User: How does a helical minibinder grip a surface where acidic side chains, comfortable in water, lie among aromatic and aliphatic patches? The target is gamma-glutamylcyclotransferase from Winkia.

Target sequence: METTYRPFFVYGTLRPGETNNEAILGSHVEETAPAILHGYRLLLTPSYPMAVPTKDQGSQILGEIIYVARENFESILEDMDELEGYWGEGSSENLYTRVIARPALANGPRAGKEVETYLYVATQNALEQNASYTCPSSTGDWTKREQDFSE

Starting binder, 71 residues: QKLSLSERLLQAQEKEMASLQQQLKAAREAGDKEEQARVLLKIFFLLYAFIYFIFYFTYISPRYRARRRQQ

Modelled complex:
């Protein structure tokens, strides 16, 4: 079965300028647009963030929508699934699960317009694995994480 | 010349480590102790992520990839 093409909302190590962007996305990015995802909160570990759903629709995560070349989409999706530890819908081994979300463009003439994207959301497995060294982000922005660590 | 995911991620980590080592050298030459501490902490976190990366791609990911194909 083919997976439907959608761009990705990235909010951590896959953001432009972050460690894993070039390795997975590389030269296959056709467009990048800053975006805001509502209804999720950002939890930080020293090495990567976790997105979790929340009932507080004012809670938000800042990131980017990444449009990849269609001919590379399936291989990029496989790489992202492996990086995030997603093994299939409903799998009990999933560290993150892949869902469809509608972040809104953050600026420009189309600010506020929602775009349907893939999003990786932490499962209970991820939360339990990192429970002793996570902290909430005060900004929802992984790039500003230094202000949230206890040091 | 196709690299696997783990090889590409390893190269990214090596590149970041080299950059942090240059930043540490510059901070030492400037006598900037706060920047030295900040860069050392980033190096520590990168090493921690590297250890987890090796464990994950050696022991965890192959087992779960095999299961996914059977589902």
């Amino acid at each position: 079965m083919e997976t439907t093409y959608r761009p990705f909302f990235v909010y951590g190590t896959l953001r432009p300028g972050e460690t894993n962007n070039e390795a997975i996305l590389g030269s296959h990015v056709e467009e990048t647009a800053p975006a805001i995802l509502h209804g999720y909160r950002l939890l930080l570990t020293p090495s990567y963030p976790m997105a979790v759903p929340t009932k507080d629709q004012g809670s938000q995560i800042l990131g980017e929508i990444i449009y990849v070349a269609r001919e590379n989409f399936e291989s990029i999706l496989e790489d992202m699934d492996e990086l995030e530890g997603y093994w299939g819908e409903g799998s009990s081994e999933n560290l993150y699960t892949r869902v469809i979300a509608r972040p809104a463009l953050a600026n420009g003439p189309r600010a506020g317009k929602e775009v349907e994207t893939y999003l990786y959301v932490a499962t209970q497995n991820a939360l339990e694995q990192n429970a002793s060294y996570t902290c909430p982000s005060s900004t929802g922005d992984w790039t500003k994480r230094e202000q949230d660590f206890s040091e | 010349q196709k690299l696997s995911l783990s090889e590409r991620l390893l190269q990214a980590q090596e590149k970041e480590m080299a950059s942090l080592q240059q930043q540490l050298k510059a901070a030492r030459e400037a006598g900037d102790k706060e920047e030295q501490a900040r860069v050392l902490l980033k190096i520590f976190f990168l090493l921690y992520a590297f250890i987890y990366f090796i464990f994950y791609f050696t022991y965890i990911s192959p087992r779960y990839r095999a299961r996914r194909r059977q589902q």

Advisor: It has to repay the cost of stripping water from polar groups while fitting against the nonpolar ones. All structures and binding outcomes here are computed predictions, not measurements.

User: Does the L41->H variant enhance binding to the target?

Advisor: No, predicted binding is about the same, so the start remains the running best. On binder helix 2, L41 has no steady partner, and histidine only grazes target P46. Some packing appears elsewhere, but binder K15 loses its salt bridge to target E22.

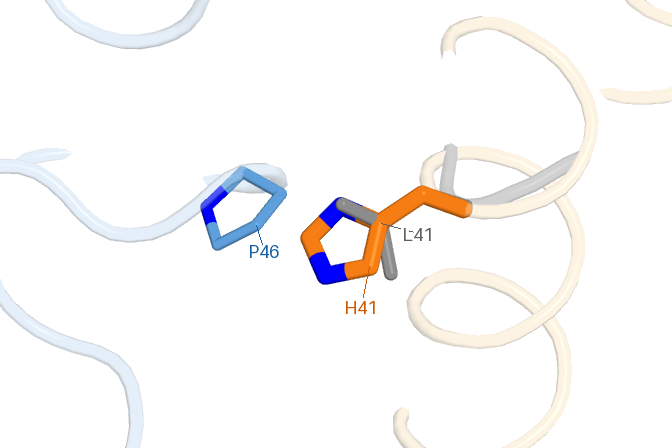
L41->H near target P46, with the old side chain gray, the new one orange and target residues blue. In every panel, a dashed line is a polar contact in that particular model; only those that persist from model to model count as bonds in the text.

User: State whether R8->W with R68->F is favourable or unfavourable.

Advisor: Strongly unfavourable, by prediction. Binder R8, on helix 1, pairs with target D79 and hydrogen-bonds to the A23 backbone; binder R68, on helix 2, pairs with target D81 and rests against W87. Aromatic rings cannot replace those salt bridges, a plausible cause, though the variant cannot be placed reliably.

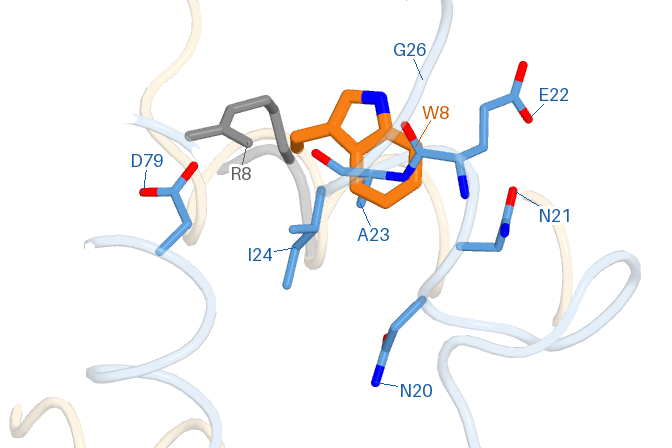
R8->W overlaid on the earlier pose, near target A23, I24 and D79.

User: Predict the outcome of R38->Y on complex formation.

Advisor: It is predicted to be heavily disfavoured. Binder R38, on helix 2, forms a salt bridge with target E146. Tyrosine lacks the charge, but with no dependable pose, its bulky ring could equally be responsible.

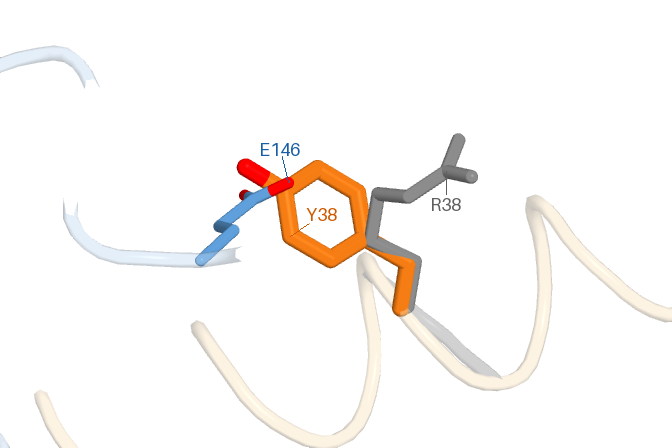
R38->Y overlaid on the earlier pose, near target E146.

User: Tell me plainly whether R68->D helps or harms.

Advisor: It harms predicted binding. The new contacts are uncertain, but an acid replacing the partner of target D81 probably turns attraction into repulsion.

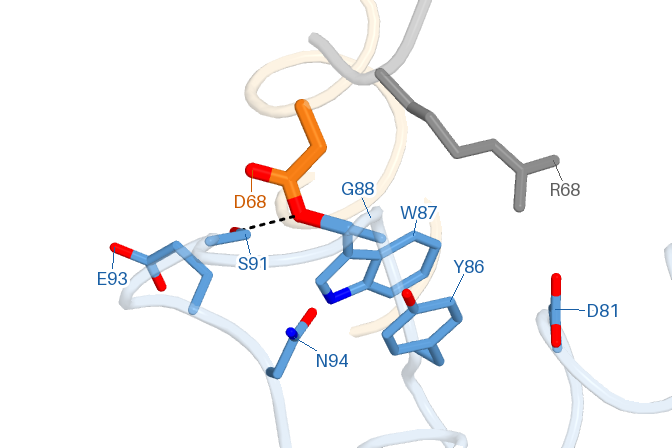
R68->D with target D81, W87 and E93.

User: Is F57->Y with R68->P an improvement over the running best?

Advisor: No, it is a predicted step backward, with no clear binding geometry. Binder F57, on helix 2, lies against target E82. Tyrosine adds a hydroxyl there, while proline removes the charge facing target D81 and may disturb the helix. Either could contribute.

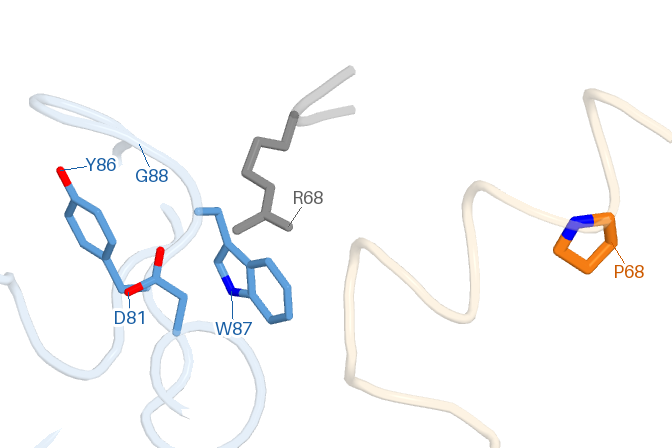
R68->P overlaid on the earlier pose, near target D81 and W87.

User: If S61->Y and Y64->F were the only differences from the running best, would binding remain the same?

Advisor: No, it is expected to decrease. On binder helix 2, S61 hydrogen-bonds to target E82, and Y64 leans on target W87 and E93. Crowding at 61 or the missing hydroxyl at 64 might explain it, but the new arrangement is unresolved.

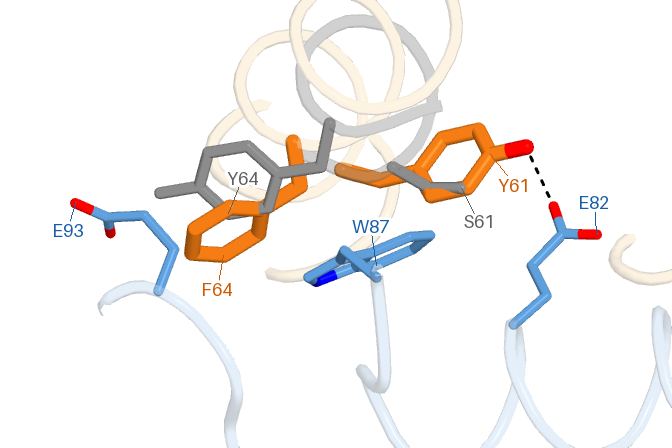
S61->Y and Y64->F with target E82, W87 and E93.

User: Does R8->Q with R68->K enhance binding?

Advisor: No, predicted binding falls sharply, and no trustworthy pose emerges. Glutamine cannot form the salt bridge to target D79, while lysine keeps its charge but lacks arginine's flat end to lay against target W87. Their effects cannot be separated.

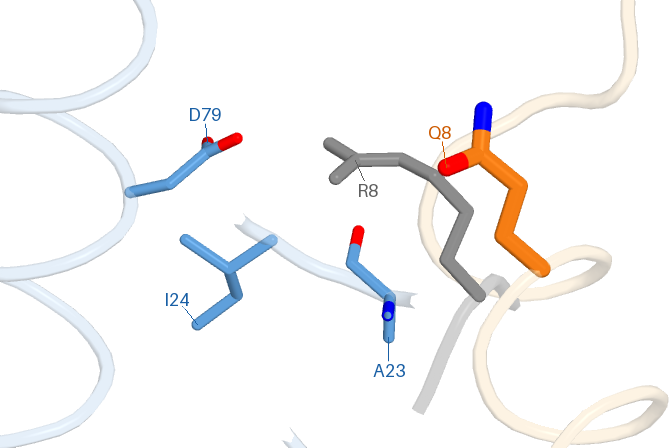
R8->Q overlaid on the earlier pose, near target A23, I24 and D79.

User: Is F57->H favourable or unfavourable?

Advisor: Unfavourable in the model. The smaller, more polar ring may cover target E82 less well than phenylalanine, although its placement is uncertain.

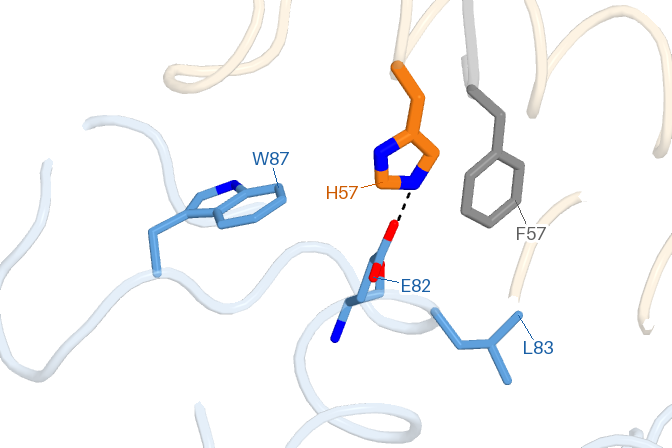
F57->H with target E82, L83 and W87.

User: Predict how L5->E with Y56->F affects complex formation.

Advisor: It is predicted to be strongly disfavoured, with no settled pose. Binder L5, on helix 1, nestles among target I24, D79 and E82, where another acid could be repelled. Binder Y56, on helix 2, hydrogen-bonds to the backbone of target E82, which a phenylalanine side chain cannot do.

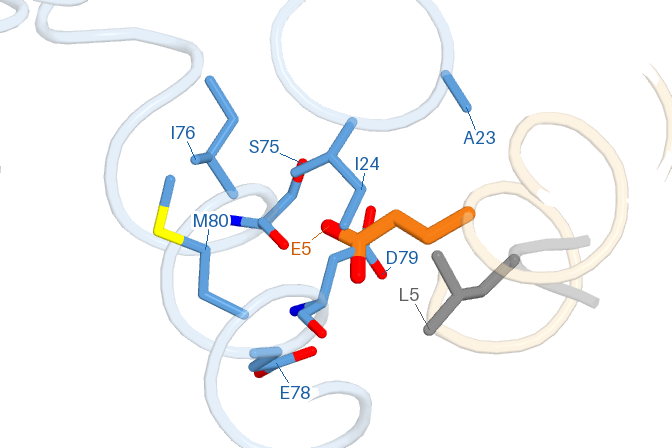
L5->E overlaid on the earlier pose, near target I24, E78 and D79.

User: Does R8->N with L9->I help or harm?

Advisor: It greatly harms predicted binding. Asparagine is short and has no charge to offer target D79. Binder L9 touches target N20 and I24, and isoleucine's branching may suit that spot or helix 1 less well. Without a reliable structure, both ideas are tentative.

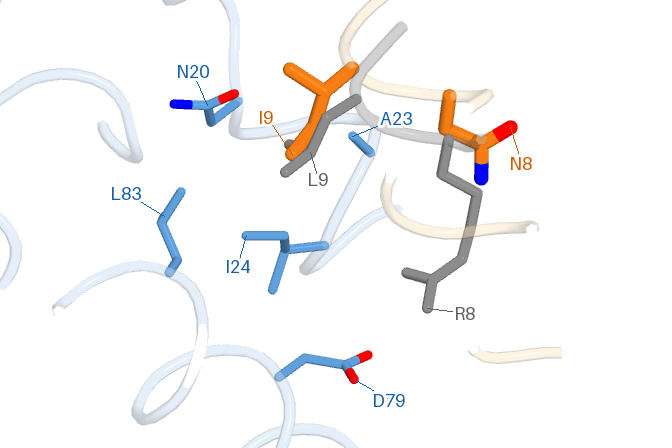
R8->N and L9->I with target N20, A23, I24 and D79.

User: Is Y52->D with Y64->H an improvement?

Advisor: Yes, a predicted improvement, and it becomes the running best. On binder helix 2, Y52 only skims target L95 and Q129, whereas aspartate hydrogen-bonds to target S47. Binder H64 keeps the packing against target W87 and E93 and adds a hydrogen bond to E93. Either new bond could contribute. Elsewhere, binder Y56 gains a hydrogen bond to the target G85 backbone, while binder R38 and R68 lose their salt bridges.

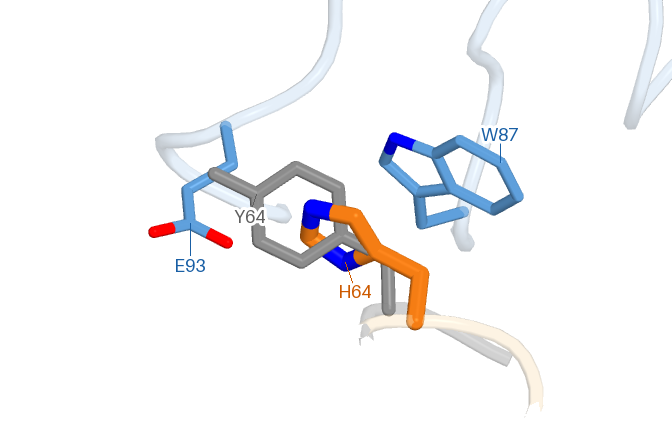
Y64->H with target W87 and E93.

User: If only K42->E and R63->K were added, would binding stay the same?

Advisor: No, it is predicted to decrease. On binder helix 2, K42 just brushes target E146; glutamate pairs with target R145 but sits close to E146's like charge. Binder K63 gains a salt bridge to target E82, where R63 has no lasting contact. Repulsion, or binder S61 losing its hydrogen bond to target E82, may outweigh the gains.

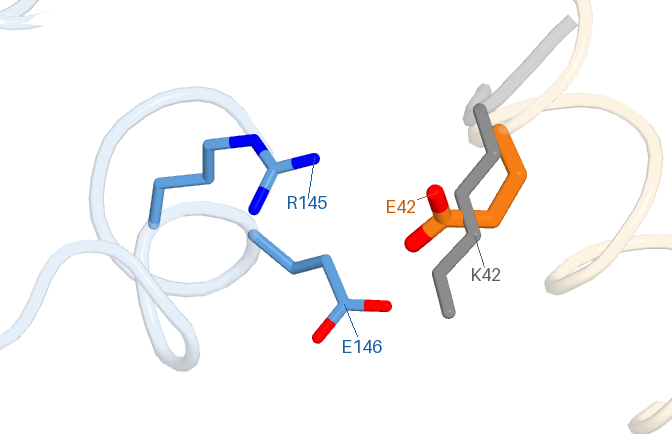
K42->E with target R145 and E146.

User: Does L5->V with Y48->H enhance binding?

Advisor: No, it reduces modelled binding. The shorter valine keeps target D79 and E82 but loses the nonpolar I24 and L83, a plausible cost. On binder helix 2, either ring at 48 meets target P46, though packing is lost further along that helix, so neither change alone can be blamed.

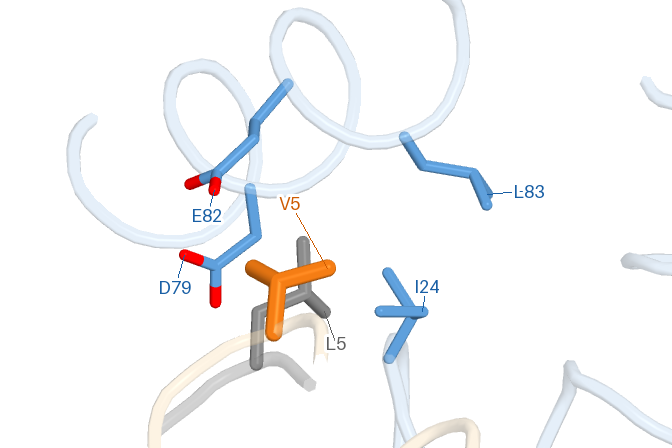
L5->V with target I24, D79, E82 and L83.

User: State whether Q13->L is favourable or unfavourable.

Advisor: Favourable, by prediction, so it joins the running best. On binder helix 1, glutamine hardly reaches target T19, while leucine settles against it, perhaps benefiting from threonine's methyl group.

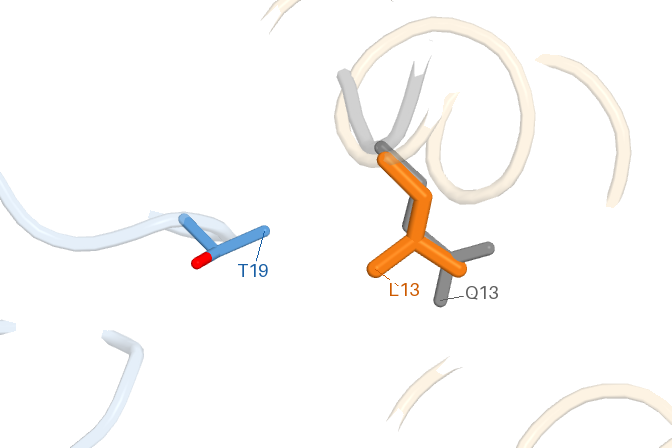
Q13->L with target T19.

User: Predict the outcome of L13->S with F45->D.

Advisor: Complex formation is predicted to be severely disfavoured, leaving the pose undetermined. Serine offers target T19 little nonpolar surface. Binder F45, on helix 2, sits against target P46 and F149, a hydrophobic patch that probably suits aspartate poorly.

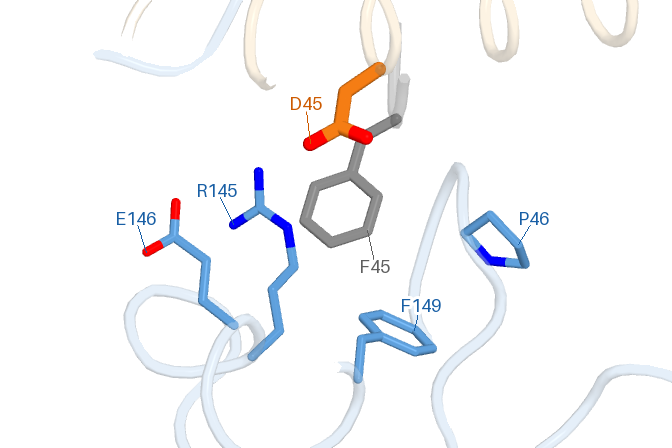
F45->D with target P46, R145, E146 and F149.

User: Plainly, does L9->T with Y56->F help or harm?

Advisor: It harms predicted binding badly. Binder T9 gives up leucine's packing against target N20 and I24. Binder F56 still touches target E82, G85 and L95, but loses W87 and the backbone hydrogen bonds to E82 and G85. Binder H64 also lets go of target E93. Either change could be responsible.

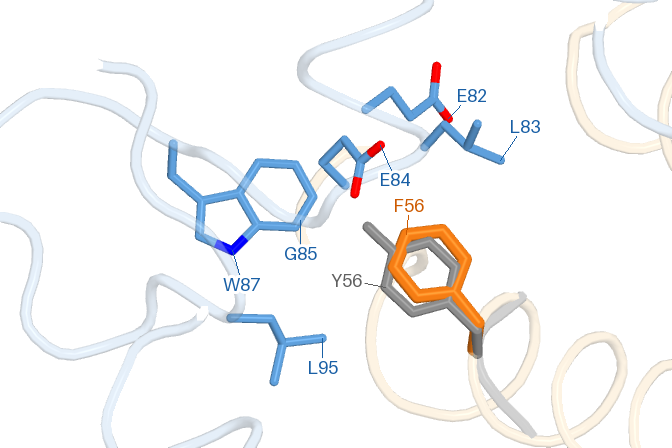
Y56->F with target E82, G85, W87 and L95.

User: Is Y56->H an improvement over the running best?

Advisor: No, it is predicted to be on par and is not kept. Histidine retains the hydrogen bond to the target E82 backbone, but loses the one to G85 and tyrosine's packing. That suggests the retained bond matters more than ring size.

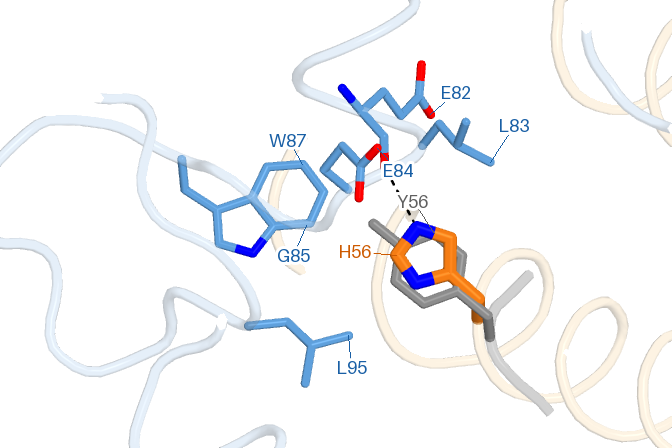
Y56->H with target E82, G85, W87 and L95.

User: If R8->K were the only difference, would binding remain the same?

Advisor: No, computed binding decreases. Lysine keeps the salt bridge to target D79 but loses the hydrogen bond to the A23 backbone, and binder L13 slips off target T19. Charge alone seems insufficient; arginine's forked end can serve both partners.

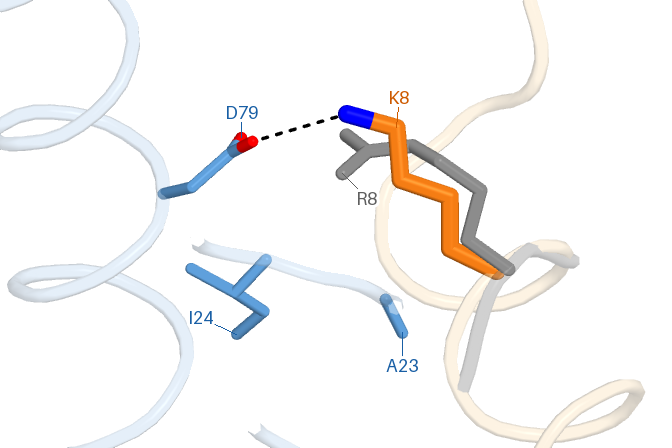
R8->K with target A23, I24 and D79.

User: Does K42->H with R65->L enhance binding?

Advisor: Yes, it enhances predicted binding, and both changes are kept. Binder H42 lies against target E146 and hydrogen-bonds to it, replacing lysine's faint contact, and binder R38 regains its salt bridge there. Further along helix 2, L65 gives up arginine's salt bridge to target E82; binder L13 also loses its packing against target T19. The gains around E146 may dominate, but neither change is tested alone.

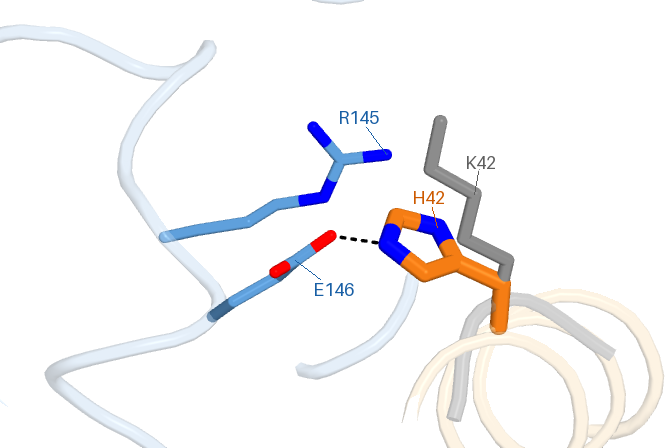
K42->H with target R145 and E146.

User: Which design is best overall?

Advisor: The one carrying Q13->L, K42->H, Y52->D, Y64->H and R65->L, which is predicted to bind far better than the start, with a confidently modelled interface.

Its sequence: QKLSLSERLLQALEKEMASLQQQLKAAREAGDKEEQARVLLHIFFLLYAFIDFIFYFTYISPRHLARRRQQ

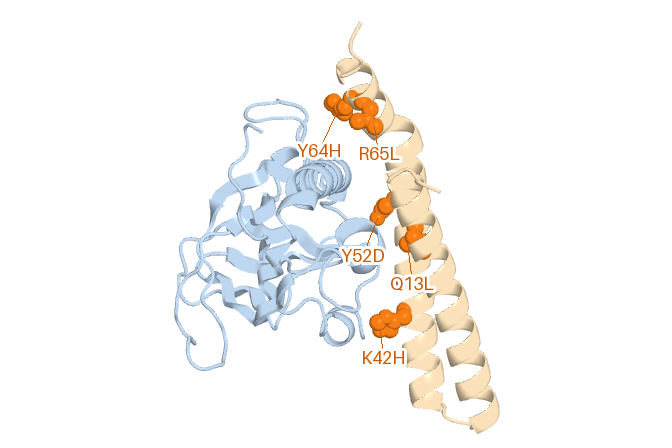
The final complex, with the target pale blue, the binder pale orange and side chains that differ from the start as orange spheres.

User: What does this target want from a binder?

Advisor: On binder helix 1, the predictions favour leucines at 5 and 9 against target I24, and arginine at 8 linking target D79 and A23. Leucine at 13 helps too, although its packing does not persist.

On binder helix 2, they favour R38 and H42 around target E146, F45 on target P46 and F149, and D52 accepting a hydrogen bond from target S47. Target E82 is best met by a hydrogen-bonding ring at 56, phenylalanine at 57 and a small hydroxyl at 61, while binder H64 suits target W87 and E93.

They argue against replacing binder R8, even with lysine, and against tyrosine at 38, histidine at 57 or aspartate at 68. Acids at 5, 42 and 45 and phenylalanine at 56 also look risky, though that evidence, like the support for L9, H42, D52, S61 and H64, comes from paired changes.